# Fitting a minibinder to Csal_0281

How can a small helical protein grip a surface of strands and loops that is crowded with charges? Polar groups buried there need partners to replace the water they lose, while glycines and scattered nonpolar side chains offer only shallow footholds. That is the problem posed by this site on the bacterial UPF0311 protein Csal_0281.

Target sequence: MTRDPLPSPPTSTFIARLAIHVDPPLELGEDARGKRRFIAITGGRVSGERLDGVVLPGGGDWQTVRPDGVADLHARYFLETDSGDRIEVENVGFRHGPADVMQRLQRGEPVAPESYYFLTTPRFFTTSPAYAWLTRTIFLGKAERTRDSVLIDLYAVS

Starting binder, 88 residues: MSERVKRLKELFPKELEALYEYFRESGSESQIPVVEDFIESAANKPESRSIRAFLEWLKNSKDPVYQEQYRVLSAIRKAAKKILEEER

Modelled complex:
């Protein structure tokens, strides 16, 4: 037995790719609630037909790795478009997978992105009229962690 | 794909093939779409801040994969600049 969703289920459209450069984690310690860590963002770029520019340094990702192994992700940073417009990003999500896969990822070893879960729900803020559409759209991020970077494919949901 | 992107790729077919094979051999396949994005952006805006910043990041890396990526992408950016200058 199935229940039908709304007549037009949501769809997603690729918008842009973020290539975010990061430092090794700053480990803050562990308690019963999990392991706390911070990943500084040192730069990067965003590439897309309607969104092209740099990731500004100075932001980061405040992470809690829960006792069950799920990483709760909360990144805050800024983009500056090639036209000079500034966009604030708040990106929350989850990363998890089999323990051996996550250990290899932590060691910076190549890991197939299909072998673990890394999805996010980014939000954007800007006063730029050219980019105001970002502030009223639901987005999904599908991400991959590499040794020096986080790659995020950004999708608009409609 | 724009005609300019197609033209750029046609100027560097062996270089891109070799770079992508190097990515596969080194476990860096995730860089393939990053290179494709670079070519799309550089074809129209080779002197943009994002293009220049990415090349600088690659240049300053000690990773030999990023150094090879830098070598190929620098050449592509230079070619994109020349194409745009000739079209004006």
């Amino acid at each position: 037995m199935t229940r039908d969703p709304l007549p037009s289920p949501p769809t997603s459209t690729f918008i842009a790719r973020l290539a975010i450069h990061v430092d090794p984690p700053l480990e803050l310690g562990e308690d019963a609630r999990g392991k706390r860590r911070f990943i500084a963002i040192t730069g990067g770029r965003v590439s897309g037909e309607r969104l092209d520019g740099v990731v500004l340094p100075g932001g980061g990702d405040w992470q809690t790795v829960r006792p069950d192994g799920v990483a709760d992700l909360h990144a805050r940073y800024f983009l500056e478009t090639d036209s000079g417009d500034r966009i604030e990003v708040e990106n929350v999500g989850f990363r998890h997978g089999p323990a051996d896969v996550m250990q290899r990822l932590q060691r910076g070893e190549p890991v197939a992105p299909e072998s673990y879960y890394f999805l996010t729900t980014p939000r954007f803020f800007t006063t730029s009229p050219a980019y105001a559409w970002l502030t009223r759209t639901i987005f999904l991020g599908k991400a991959e962690r590499t040794r020096d970077s986080v790659l995020i494919d950004l999708y608009a949901v409609s | 794909m724009s005609e300019r992107v197609k033209r750029l790729k046609e100027l560097f077919p062996k270089e891109l093939e070799a770079l992508y094979e190097y990515f596969r051999e080194s476990g860096s396949e995730s860089q393939i779409p990053v290179v494709e994005d670079f070519i799309e952006s550089a074809a129209n805006k080779p002197e943009s801040r994002s293009i220049r910043a990415f090349l600088e990041w690659l240049k300053n890396s000690k990773d030999p994969v990023y150094q090879e990526q830098y070598r190929v992408l620098s050449a592509i950016r230079k070619a994109a600049k020349k194409i745009l200058e000739e079209e004006r």

All structures and outcomes here come from computation, not from laboratory measurement. Each round mutates the binder and is compared with the baseline, the best design so far, which carries forward unless replaced.

## 1. Position 50

Binder Ser50, in helix 4, lies against target Arg45 and Gly53 and hydrogen-bonds to target Asp82 through both side chain and backbone. What does Ser50→Ile do?

The modelled interface deteriorates sharply, leaving no reliable placement for the binder. Isoleucine has no hydroxyl to offer the aspartate, and its branched side chain probably crowds the spot.

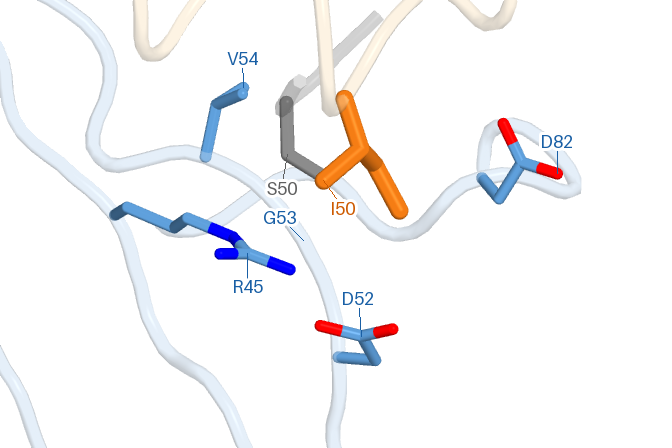
Ser50→Ile near target Arg45, Gly53 and Asp82, with the old side chain gray, the new one orange and target residues blue. Each close-up shows one of several predicted models, with close polar atoms joined by dashes; the text counts only contacts that most of the models share.

## 2. Positions 30, 38 and 50

In helix 3, Ser30 hydrogen-bonds to target Glu144 and Phe38 grazes target Arg45, while Ser50 holds target Asp82. How do Ser30→Lys, Phe38→Tyr and Ser50→Tyr fare together?

The variant is predicted to bind far more weakly and cannot be placed with confidence. A large ring replacing Ser50 is a plausible cause, though the other mutations may contribute.

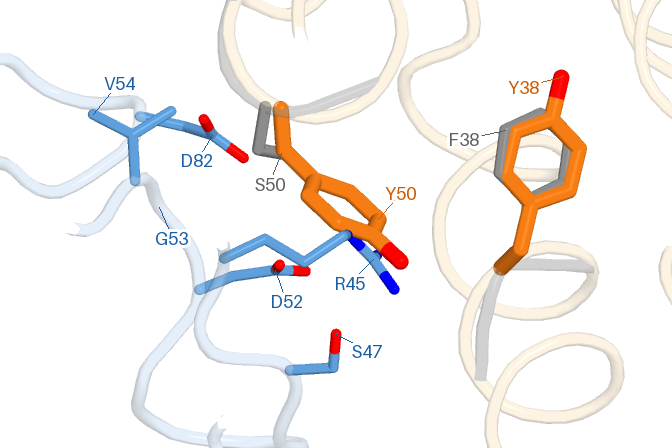
Ser50→Tyr and Phe38→Tyr, overlaid on the baseline pose, near target Arg45, Gly53 and Asp82.

## 3. Positions 37, 38 and 45

Asp37, in helix 3, forms a salt bridge with target Arg17 and rests on target Ser47. Phe38 skims target Arg45, and the binder's loop residue Lys45 brushes target Asp82. What follows from Asp37→Pro, Phe38→Leu and Lys45→Arg?

The modelled interface deteriorates badly, and no convincing complex emerges. Proline removes a charge partner and tends to break helices, but its effect is not isolated here.

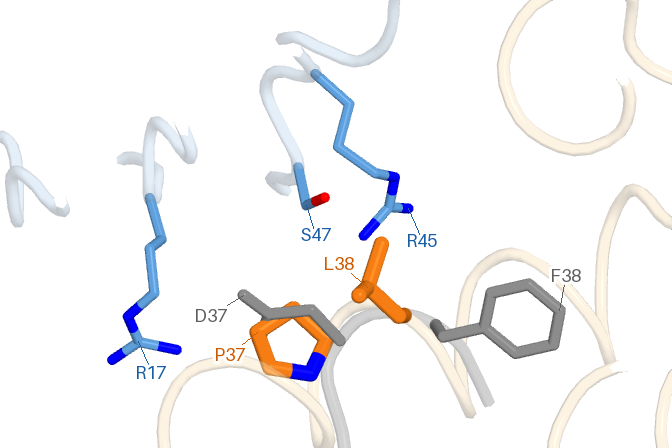
Asp37→Pro and Phe38→Leu, superimposed on the baseline pose, near target Arg17, Arg45 and Ser47.

## 4. Positions 37, 45 and 51

Asp37 pairs with target Arg17, Lys45 lightly meets target Asp82, and Ile51 in helix 4 just reaches target Arg45. What about Asp37→Ser, Lys45→Arg and Ile51→Lys?

Predicted binding is much weaker, with the binder's position uncertain. Removing an acid and adding a base near target arginines may be unfavorable, as may losing the isoleucine's packing within the binder.

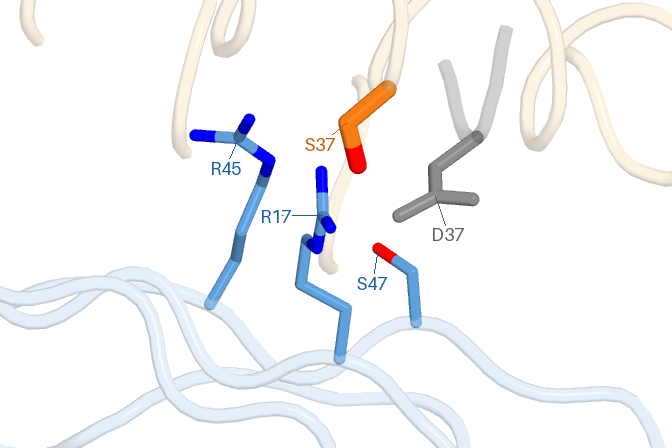
Asp37→Ser near target Arg17, Arg45 and Ser47.

## 5. Position 28

Ser28, at the start of helix 3, makes no lasting contact with the target. What happens with Ser28→Asn?

The modelled interface improves, and this becomes the baseline. Asn28 has no steady partner either, so its own contacts do not explain the gain. Elsewhere, binder Asp63 no longer sits close to the like charge of target Asp148, which may help.

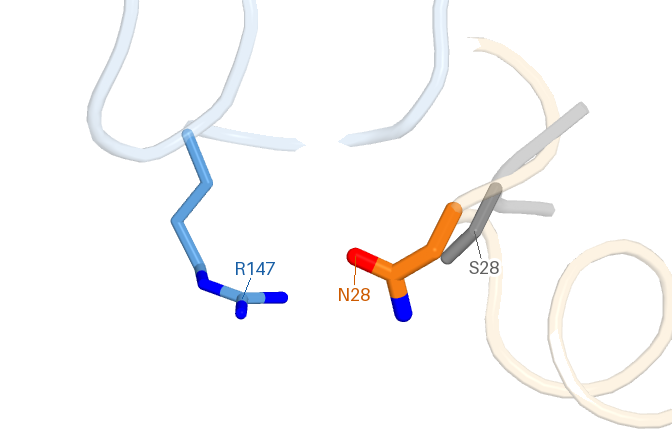
Ser28→Asn near target Arg147.

## 6. Position 75

Ala75, in helix 5, has no persistent target contact. How does Ala75→Gly compare?

Predicted binding is essentially unchanged, and alanine stays. Glycine gains no contact, and its usual cost to helix stability does not show at the interface.

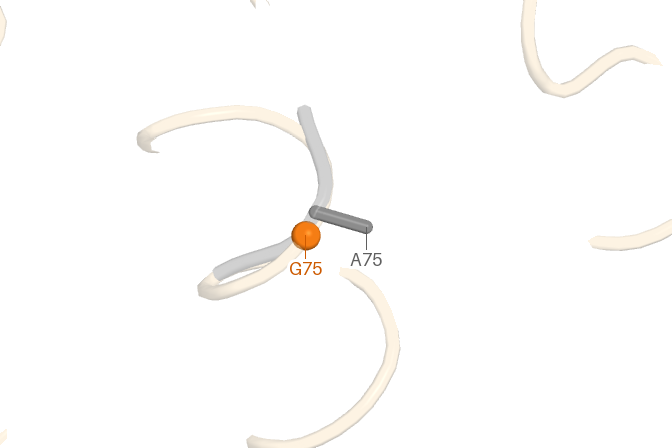
Ala75→Gly, with no target residue close enough to draw.

## 7. Positions 37, 41 and 49

Asp37 pairs with target Arg17, and Ser41, a turn further along, now only grazes target Arg45 and Ser47. Arg49, in helix 4, lies on target Val54 and forms a salt bridge with target Glu80. What comes of Asp37→Leu, Ser41→Leu and Arg49→Lys?

The modelled interface deteriorates severely, with no dependable arrangement of the two chains. Leucines cannot satisfy the polar groups opposite, and lysine has less reach than arginine. Any of these could be responsible.

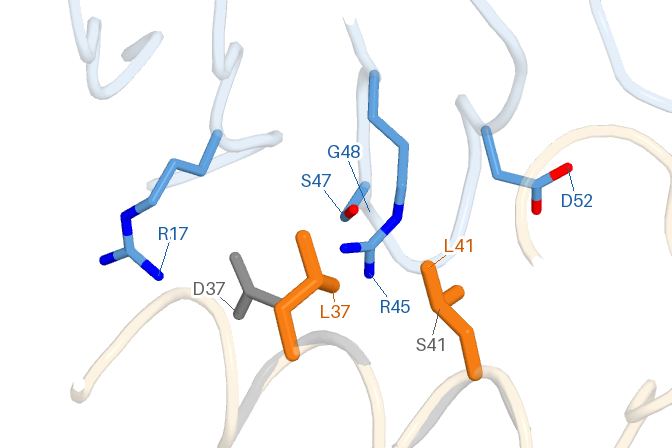
Asp37→Leu and Ser41→Leu, laid over the baseline pose, near target Arg17, Arg45 and Ser47.

## 8. Positions 28, 30 and 48

Asn28 has no steady partner, Ser30 bonds to target Glu144, and the loop residue Ser48 brushes target Asp82. What do Asn28→Trp, Ser30→Asn and Ser48→Asn bring?

The modelled interface holds about level, so the baseline stands. Trp28 settles against target Glu109, Pro110, Thr146 and Arg147. Asn30 keeps the bond to target Glu144 and adds one to the backbone of target Arg145, while Asn48 bonds to target Asp82. Binder Lys45 loses its salt bridge to that aspartate, which may offset the additions.

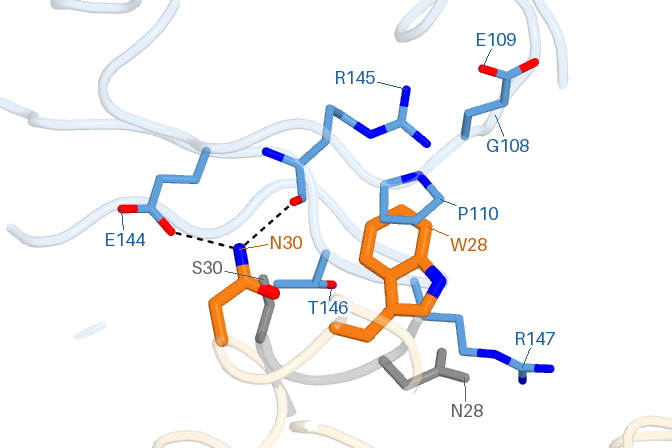
Ser30→Asn and Asn28→Trp near target Glu109, Pro110 and Glu144 through Arg147.

## 9. Position 38

Phe38 makes only glancing contact with target Arg45. What is the effect of Phe38→Arg?

The binder is predicted to bind far more weakly and finds no trustworthy pose. So light a contact hardly explains this. The ring may support the binder's own fold, which would also fit the tyrosine and leucine variants, and arginine could additionally repel target Arg45.

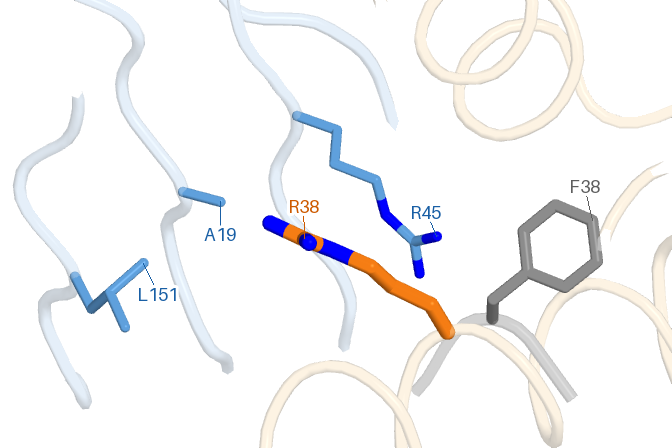
Phe38→Arg near target Ala19, Arg45 and Leu151.

## 10. Positions 28, 30 and 45

Asn28 lacks a regular partner, Ser30 bonds to target Glu144, and Lys45 in this baseline forms salt bridges with target Asp52 and Asp82. How do Asn28→Trp, Ser30→Phe and Lys45→Arg turn out?

The modelled interface deteriorates drastically, and the docking becomes uncertain. Trp28 is tolerated in round 8, so suspicion falls more on the other mutations. Phenylalanine, unlike serine or asparagine, has no side-chain hydrogen bond to offer target Glu144.

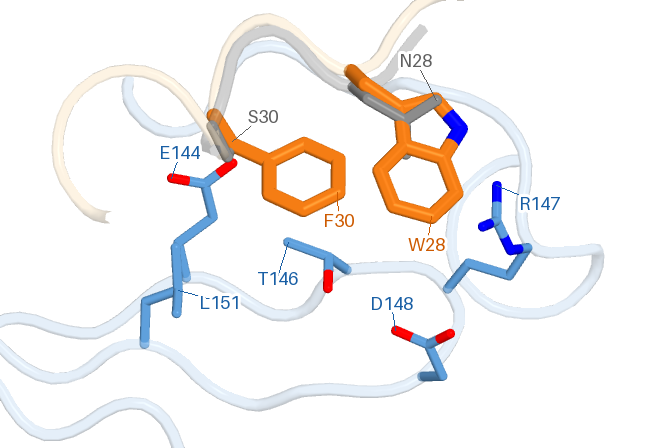
Ser30→Phe and Asn28→Trp, overlaid on the baseline pose, near target Glu144, Thr146 and Arg147.

## 11. Position 49

Arg49 covers target Val54 and pairs with target Glu80. What does Arg49→Asn do?

Predicted binding is much weaker. Asn49 only grazes target Val54, Glu80 and Asp82, and binder Lys45 loses its salt bridge to target Asp82. A short, neutral amide probably cannot replace arginine's reach and charge on this acidic patch.

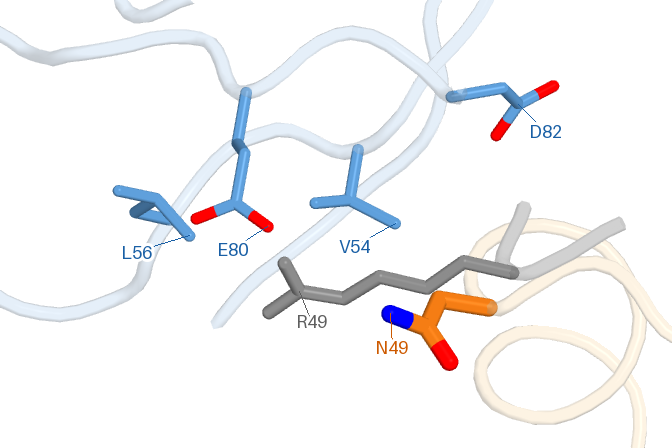
Arg49→Asn near target Val54, Glu80 and Asp82.

## 12. Position 26

Ser26, in helix 2, has no consistent target contact. How does Ser26→Glu fare?

The modelled interface is little changed, and the mutation is not kept. Glu26 merely brushes target Pro110, apparently finding no partner for its charge in this pose.

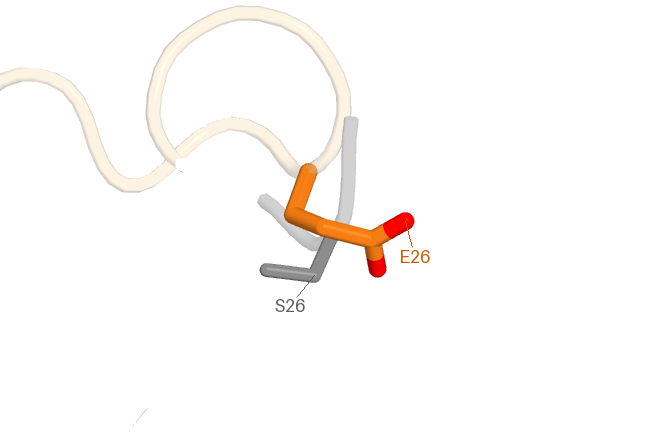
Ser26→Glu, with no target residue near enough to show.

## 13. Position 50

Ser50 sits against target Gly53 and bonds to target Asp82. What happens with Ser50→Glu?

The variant is predicted to bind much more weakly, with no credible binding geometry. Glutamate would bring a negative charge close to target Asp52 and Asp82. Together with isoleucine and tyrosine, it suggests that this spot needs a small hydrogen-bond donor.

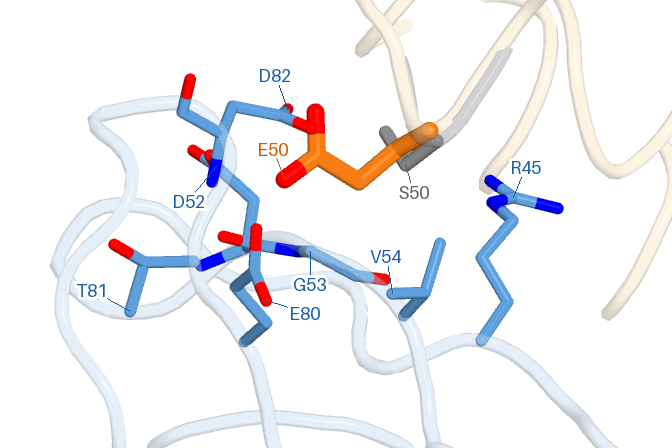
Ser50→Glu, superimposed on the baseline pose, near target Asp52, Gly53 and Asp82.

## 14. Positions 26, 54 and 57

Ser26 has no steady partner. In helix 4, Phe54 lies on target His21 and Arg45, and Trp57 both leans on and hydrogen-bonds to that histidine. What follows from Ser26→Glu, Phe54→Tyr and Trp57→Met?

The modelled interface improves, and all three mutations enter the baseline. The binder shifts, with Tyr54 taking over the bond to target His21 while resting on target Gly44 and Arg45. Met57 lies over target Gly43 and Val54, and Glu26 forms a salt bridge with target Arg147.

Binder Val34 moves from target Leu151 to Ala19, and binder Gln31 and Ser48 gain bonds to target Ser149 and Asp82, respectively. Binder Lys45 lets go of target Asp82, and Arg49 leaves target Val54. Since Glu26 alone makes little difference, the helix 4 mutations probably matter, perhaps by letting that helix settle onto the glycines.

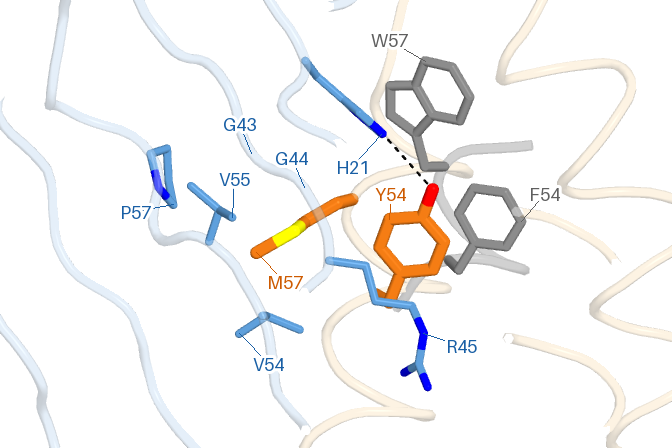
Phe54→Tyr and Trp57→Met near target His21, Gly43, Gly44, Arg45 and Val54.

## 15. Positions 31, 63 and 66

Gln31, in helix 3, bonds to target Ser149, and the loop residue Asp63 again sits against the like charge of target Asp148. Tyr66, in helix 5, rests on target His21 and Asp148 and bonds to the latter's backbone. What do Gln31→Leu, Asp63→Ser and Tyr66→Phe do?

The design is predicted to bind more tightly and becomes the baseline. Leu31 skims target Ser149 and Leu151, Ser63 only brushes target Asp148, and Phe66 keeps the ring's packing. Binder Gly27 and Asn28 gain bonds to the backbone of target Arg147, and Asn28 also bonds to target Thr146. Binder Asp37 leaves target Ser47, and Ser41 loses a bond to target Asp52. Relief of charge repulsion may let this end sit closer, though no mutation can be credited separately.

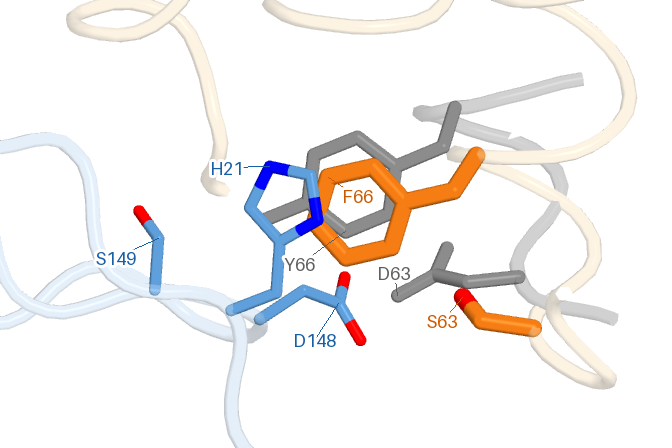
Tyr66→Phe and Asp63→Ser near target His21, Asp148 and Ser149.

## 16. Position 66

Phe66 lies against target His21 and Asp148. What is the effect of Phe66→Pro?

The modelled interface deteriorates. Pro66 keeps no steady target contact, and binder Met57 leaves target Leu56, although binder Leu58 now meets target His21. Proline likely cannot fill the aromatic ring's space and may disturb helix 5.

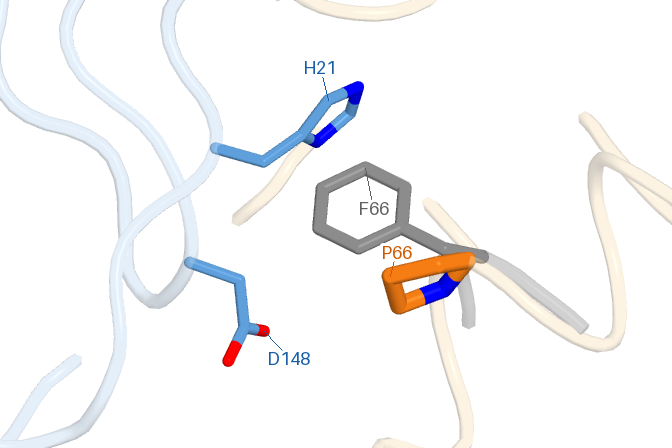
Phe66→Pro near target His21 and Asp148.

## 17. Position 28

Asn28 now hydrogen-bonds to target Thr146 and Asp148 and to the backbone of target Arg147 and Asp148. How does Asn28→Met compare?

Predicted binding weakens greatly, and the binder has no well-defined placement. Methionine cannot reproduce the amide's bonds. The earlier tolerance of tryptophan probably reflects a pose in which this network had not formed.

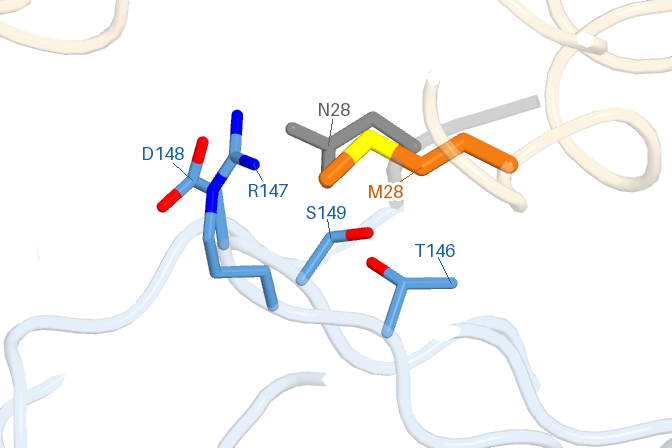
Asn28→Met near target Thr146, Arg147, Asp148 and Ser149.

## 18. Positions 41, 49 and 66

Ser41 bonds to target Arg45. Arg49 now rests on target Asp82 and Gly84, with a backbone hydrogen bond to the aspartate, and Phe66 lies on target His21 and Asp148. What comes of Ser41→Asp, Arg49→Lys and Phe66→His?

The modelled interface deteriorates steeply. Asp41 forms a salt bridge with target Arg45, and His66 keeps the ring contacts while bonding to target Ser149. Binder Asp37 also regains its pairing with target Arg17. Lys49, however, only grazes target Asp82, and the bonds gained by binder Gly27 and Asn28 in round 15 disappear. Losses at both ends of the site seem to outweigh the new pairings, but the mutation responsible is unclear.

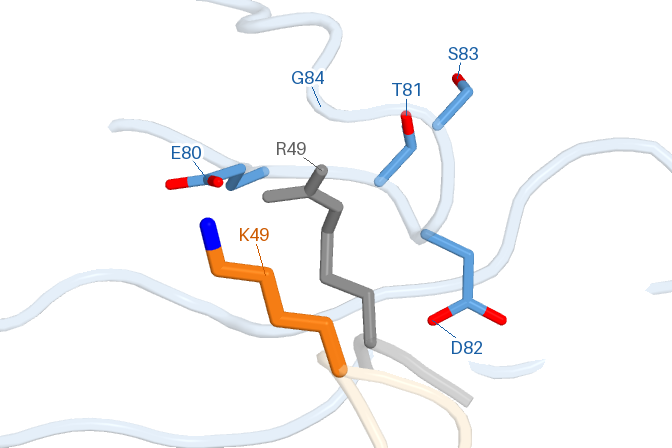
Arg49→Lys near target Glu80, Asp82 and Gly84.

## What this target asks of a binder

The best design is that of round 15, which carries Ser26→Glu, Ser28→Asn, Gln31→Leu, Phe54→Tyr, Trp57→Met, Asp63→Ser and Tyr66→Phe. It is predicted to bind far more tightly than the starting binder, with a confidently modelled interface.

Final sequence: MSERVKRLKELFPKELEALYEYFREEGNESLIPVVEDFIESAANKPESRSIRAYLEMLKNSKSPVFQEQYRVLSAIRKAAKKILEEER

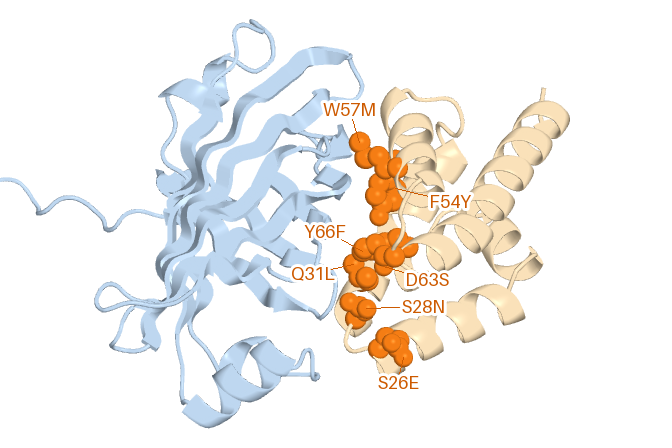
The final complex, with the target pale blue, the binder pale orange and side chains that differ from the start as orange spheres.

The predictions favor a polar anchor at each end of the site. At target Asp82, binder position 50 needs a small hydroxyl side chain, flanked by Ser48 and the long Arg49. At target residues 144 to 148, the amide of binder Asn28 is central, supported by the Gly27 backbone, an acid at 26 and a small hydrogen-bond donor at 30.

Between the anchors, the models favor binder Tyr54 bonding to target His21, a flexible nonpolar Met57 over target Gly43, Val54 and Leu56, and an aromatic ring at 66 against target His21 and Asp148. The small binder residues Val34, Ala53 and Ser41 meet target Ala19, Val54 and Arg45, respectively. Several of these choices arrive in groups, so their individual worth is uncertain.

The predictions argue against bulk or negative charge at binder position 50, shortening Arg49, proline at 66, replacing Phe38, and removing the amide at 28 once its bonds have formed. More tentatively, they favor keeping Asp37 and Lys45, which change only alongside other mutations, and keeping acids away from target Asp148. Above all, they favor preserving both anchors over adding contacts elsewhere.